# Substitutions in a minibinder against [ribosomal protein bS18]-alanine N-acetyltransferase

The target is [ribosomal protein bS18]-alanine N-acetyltransferase from Mycoplasmatota.

Target sequence: MIRLMTTKDIKAVVLLEEEAFSESLGYDFIEKEIKEHPFAYYYVLEENHEIKGYIGLWINDEVGQVVNFLVKKAYQRLGFGKELLTYAMGVFKEHRVGVITLEVRESNHKAISLYESFGFHQSHKRKNYYKDEDALVLLWRD

Starting binder: MPITREEVRERLERAKKIVEERVRKENTPYLQKVLGFVRYIERAFNDPNFRTQVIYEGIDRMIRFVFFVLALMN

All structures and binding effects here are computed predictions, not measurements.

## F37A

The binder's F37, in helix 2, rests against target H37, P38 and F39. Is F37A worth synthesizing for tighter binding?

Probably not; predicted binding looks unchanged, so the starting design remains the baseline. Alanine reaches only target F39, suggesting that the ring is dispensable.

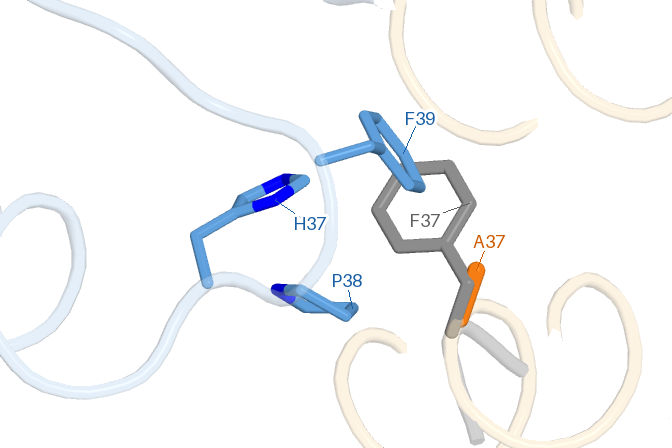
F37A beside target H37, P38 and F39, with the old side chain gray, the new one orange and target residues blue. Here and below, any dashes link polar atoms that lie close in one sampled model; the discussion ignores those that don't recur across predictions.

## M1S

The binder's first residue, M1, only grazes target N128. What does M1S do to the interaction?

It tightens the predicted interaction and joins the baseline. Serine makes no lasting target contact, so the contacts leave the gain unexplained.

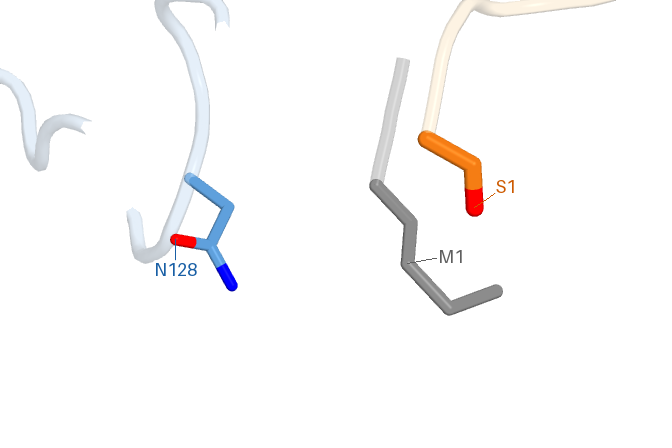
M1S and target N128.

## R61L

In binder helix 3, R61 touches target W58, hydrogen-bonds to the V67 backbone and forms a salt bridge with E103. Does R61L raise, lower or preserve binding?

It sharply lowers predicted binding and is discarded. The binder can no longer be placed reliably. Arginine's polar bonds, which leucine cannot make, probably anchor this particular baseline.

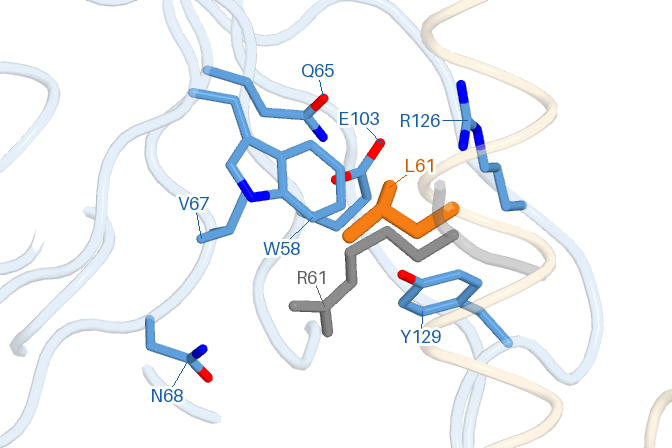
R61L with target W58, V67 and E103.

## V69I

The binder's V69, in helix 3, leans on target V63. Can you tell me whether V69I damages the interface?

No, it is predicted to benefit binding, and it is kept. Isoleucine meets target N60, while binder F65 gains target F39. The extra carbon may improve the local fit.

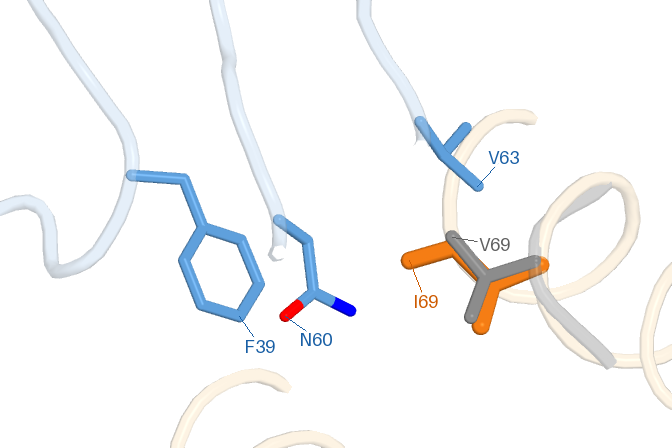
V69I near target F39, N60 and V63.

## Y40H/R64F

Binder Y40, in helix 2, lies against target K32, E36, H37 and P38; binder R64, in helix 3, touches target Y129 and the like-charged R126. Is Y40H/R64F worth making?

No, it is predicted to bind far worse and is dropped. Histidine keeps tyrosine's neighbors and hydrogen-bonds to target E33, while phenylalanine meets target E103, R126 and V137. A nonpolar ring may suit those charges poorly, but this step cannot separate the two substitutions.

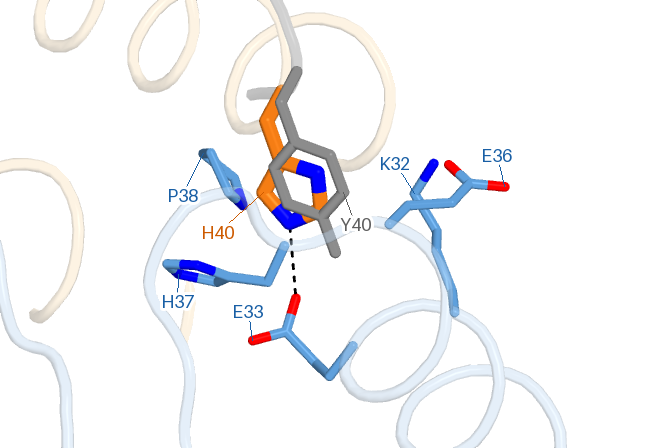
Y40H among target K32, E33, E36, H37 and P38.

## K33I

K33, in binder helix 2, touches target F39 and forms a salt bridge with D61. What does K33I do to the interaction?

It greatly loosens the modelled interaction, so lysine stays. No dependable bound arrangement emerges, plausibly because isoleucine offers target D61 no opposite charge.

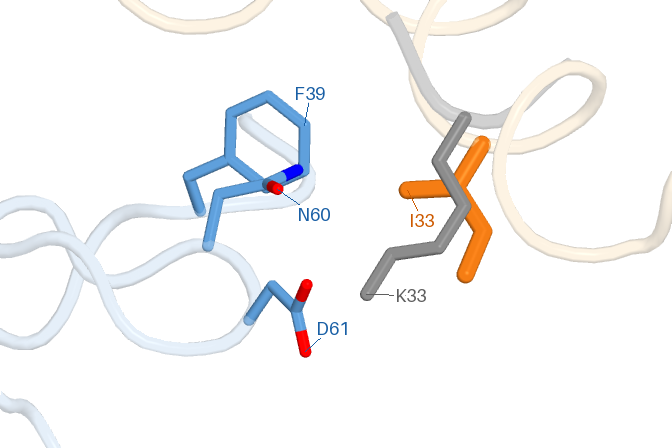
K33I with target F39, N60 and D61.

## M62Q

Consider M62Q, in binder helix 3, where methionine contacts target F29, E33, H37 and W58. Does it raise, lower or preserve binding?

It lowers computed binding and is set aside. Glutamine hydrogen-bonds to target E33 and keeps W58, but leaves F29 and H37. This largely aromatic patch may prefer a less polar partner.

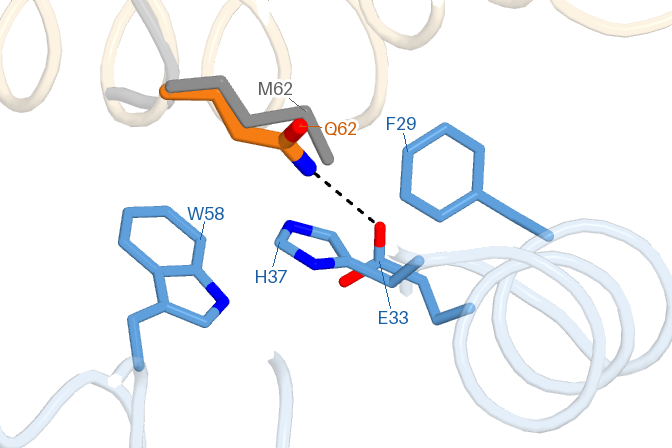
M62Q amid target F29, E33, H37 and W58.

## K33Y

Binder K33 still lies on target F39 and pairs with D61. Does K33Y damage the interface?

Yes, predicted binding suffers badly, and the baseline stands. Tyrosine touches target F39 and N60 and hydrogen-bonds to the P38 backbone, which apparently cannot replace the salt bridge.

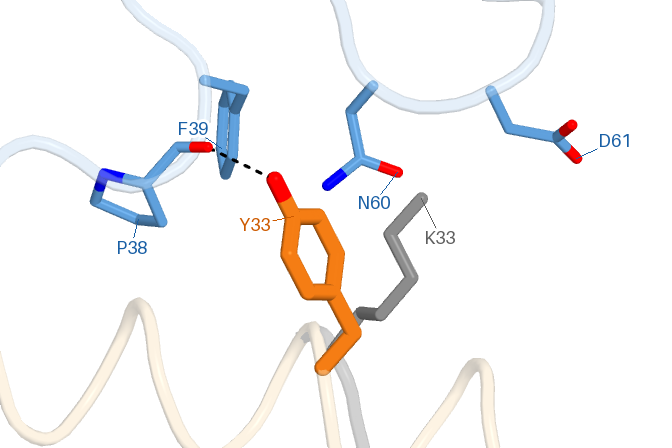
K33Y beside target P38, F39, N60 and D61.

## Y30H/I59M

Binder Y30, in helix 2, contacts target N60 and D61; binder I59, in helix 3, contacts target F29. Is Y30H/I59M worth synthesizing?

Probably not; modelled binding is about level, and neither is kept. Histidine hydrogen-bonds to target N60 and D61, while methionine loses steady contact. The effects may cancel, or both may be small.

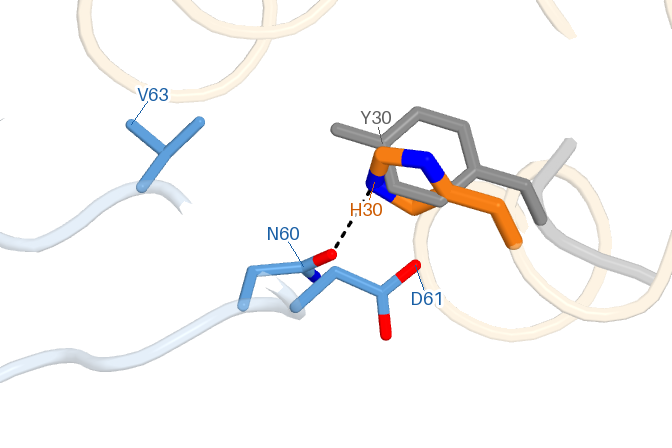
Y30H near target N60, D61 and V63.

## Y30R

With binder Y30 sitting against target N60 and D61, what does Y30R do to the interaction?

It tightens the predicted interaction greatly and enters the baseline. Arginine forms salt bridges with target D61 and E62. Its positive charge probably complements this acidic loop better than a neutral ring does.

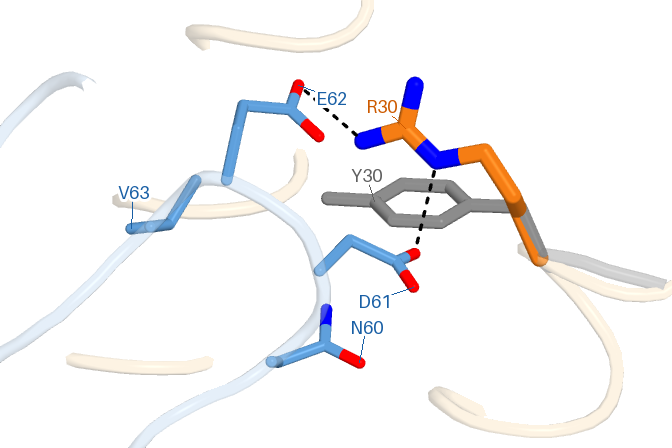
Y30R with target N60, D61 and E62.

## F50I

Consider F50I, in a binder loop where phenylalanine covers target D28, F29 and K32. Does binding rise, fall or hold?

Predicted binding falls steeply, so phenylalanine stays. Isoleucine retains only target F29, suggesting that it takes a broad ring to span this helix surface.

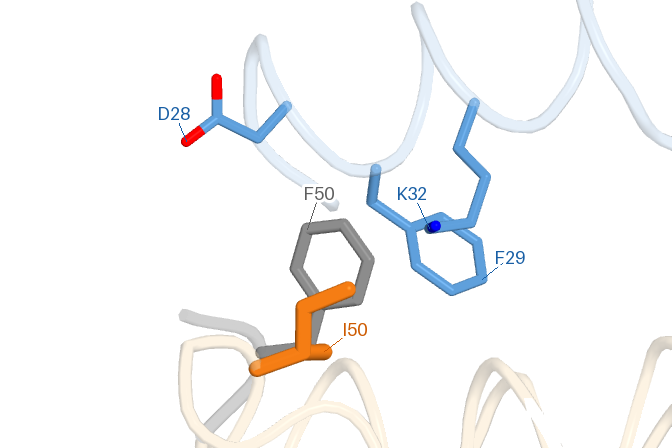
F50I beside target D28, F29 and K32.

## N49K/G58W

The binder's loop residue N49 has no steady target contact, and its G58, in helix 3, just brushes target W58. Would N49K/G58W damage the interface?

No, binding is expected to benefit, and both are carried forward. Lysine also lacks a steady partner, but the new tryptophan nestles against target L25, F29, W58, V67 and N68 and hydrogen-bonds to E33. Filling that space plausibly helps, though neither substitution is tested alone.

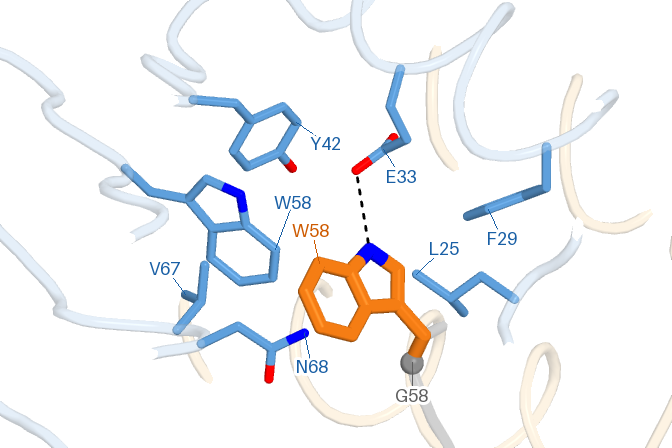
G58W among target L25, F29, E33, W58, V67 and N68.

## K33R

Binder K33 now just forms its salt bridge with target D61. Is K33R worth making for tighter binding?

Probably not; predicted binding is similar, and lysine remains. Arginine preserves the bridge, so positive charge seems to matter more here than exact shape.

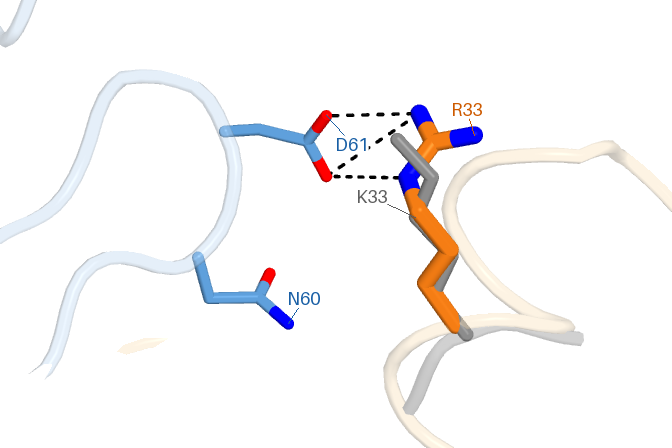
K33R near target N60 and D61.

## R61L on the updated baseline

Binder R61 now hydrogen-bonds to target Y129, besides engaging W58, V67 and E103. What does R61L do at this step?

Nothing notable; the computed interaction holds, and the baseline is unchanged. Leucine touches target W58 and V67, while binder R64 takes over the bonds to target E103 and Y129. That handover, or support from the substitutions adopted since, may explain why a previously costly change is tolerated.

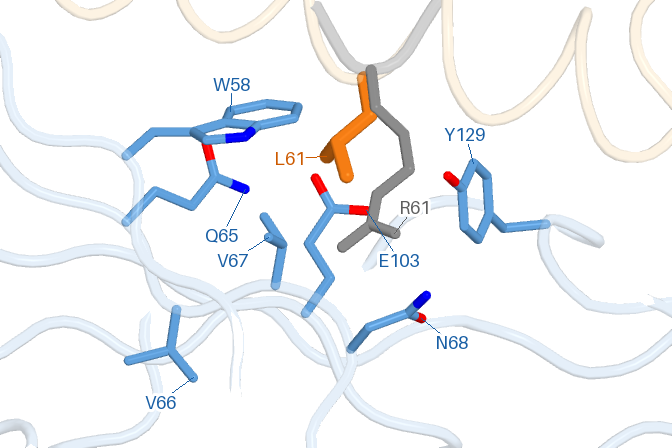
R61L with target W58, V67, E103 and Y129.

## Y40K

Binder Y40 spans target K32, E33, E36, H37 and P38, hydrogen-bonding to E33. Does Y40K raise, lower or preserve binding?

It lowers predicted binding and is dropped. Lysine touches only target P38. Despite the nearby glutamates, a ring's breadth seems more useful than charge.

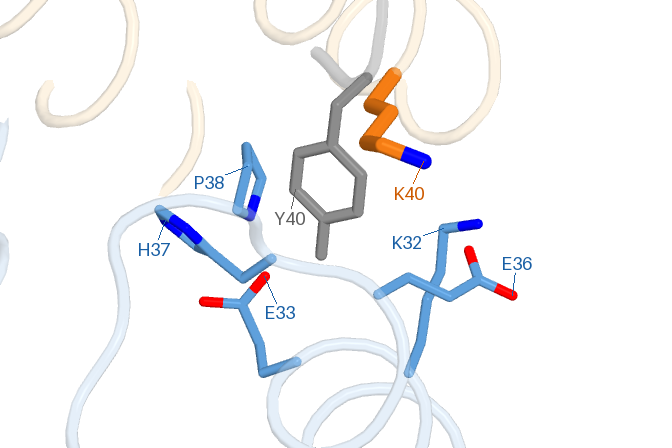
Y40K beside target E33, E36 and P38.

## K33R/R61L

Binder K33 pairs with target D61, and binder R61 engages target W58, V67, E103 and Y129. Can you tell me whether K33R/R61L harms the interface?

No, binding is predicted to hold, though the pair is not adopted. Binder R33 keeps the bridge, and leucine rests on target W58 and V67. Binder R64 again picks up target E103, perhaps compensating.

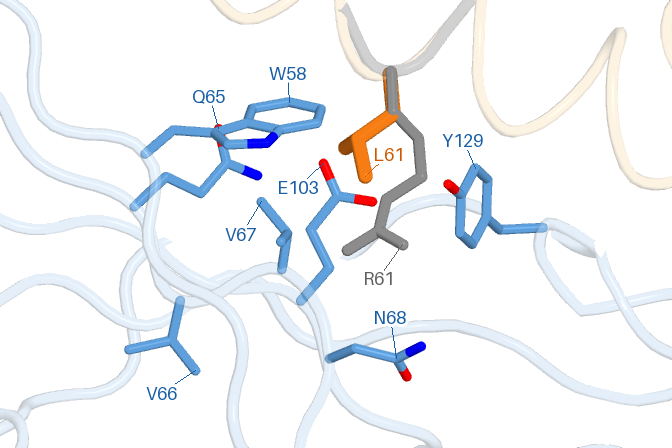
R61L, from K33R/R61L, near target W58, V67 and E103.

## V54R

V54, in binder helix 3, lies along target E23, S24 and L25. Is V54R worth synthesizing?

Probably not; computed binding looks unchanged, so valine stays. Arginine keeps those contacts and adds target F21, but forms no salt bridge with E23, which may be why its charge brings no gain.

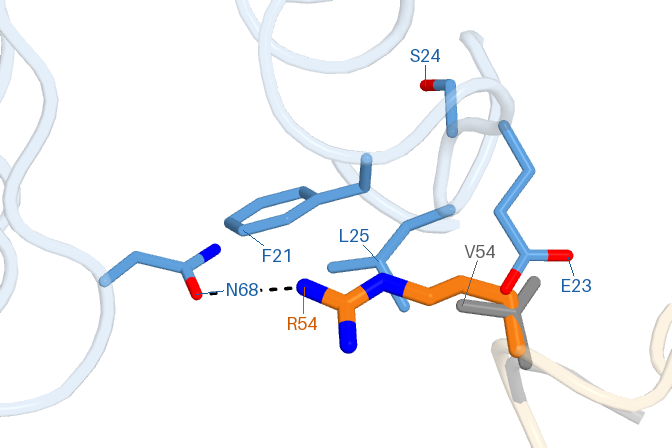
V54R along target F21, E23, S24 and L25.

## Y40K/M62W

Binder Y40 contacts target K32, E33, E36, H37 and P38, while binder M62 now touches only target W58. What does Y40K/M62W do to the interaction?

It loosens the predicted interaction severely and is rejected. Lysine only hydrogen-bonds to the target's E36 backbone. Tryptophan meets target F29, H37 and W58 and hydrogen-bonds to E33, but binder K33 loses its salt bridge. The drop exceeds that of Y40K alone, so the added bulk may shift the binder.

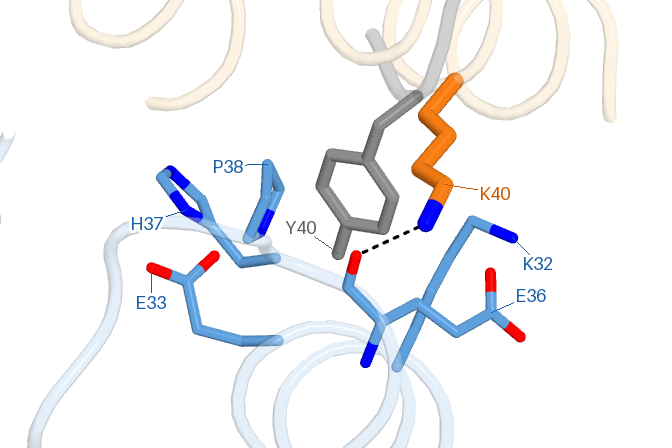
Y40K, from Y40K/M62W, with target E33, E36 and P38.

## The design with M1S/Y30R/N49K/G58W/V69I

The best design overall is predicted to bind far better than the start.

Final sequence: SPITREEVRERLERAKKIVEERVRKENTPRLQKVLGFVRYIERAFNDPKFRTQVIYEWIDRMIRFVFFILALMN

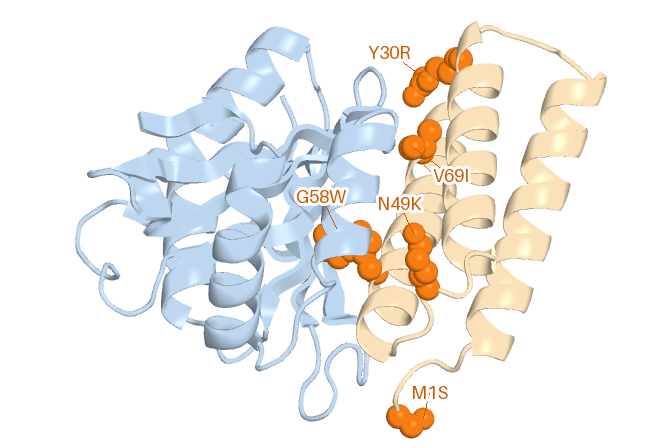
The whole final complex, with the target pale blue, the binder pale orange and side chains that differ from the start as orange spheres.

## What does this target want from a binder?

The predictions favor positive charge at binder positions 30 and 33, facing the target's acidic D61 and E62 loop, and aromatic rings at binder positions 40 and 50. In binder helix 3, they favor tryptophan at 58 (tested only with K49), methionine at 62 and isoleucine at 69. Binder R61 supplies polar bonds that appear replaceable only in the improved design.

They argue against uncharged side chains at binder position 33, lysine at 40, isoleucine at 50, glutamine or probably tryptophan at 62, and the Y40H/R64F pair.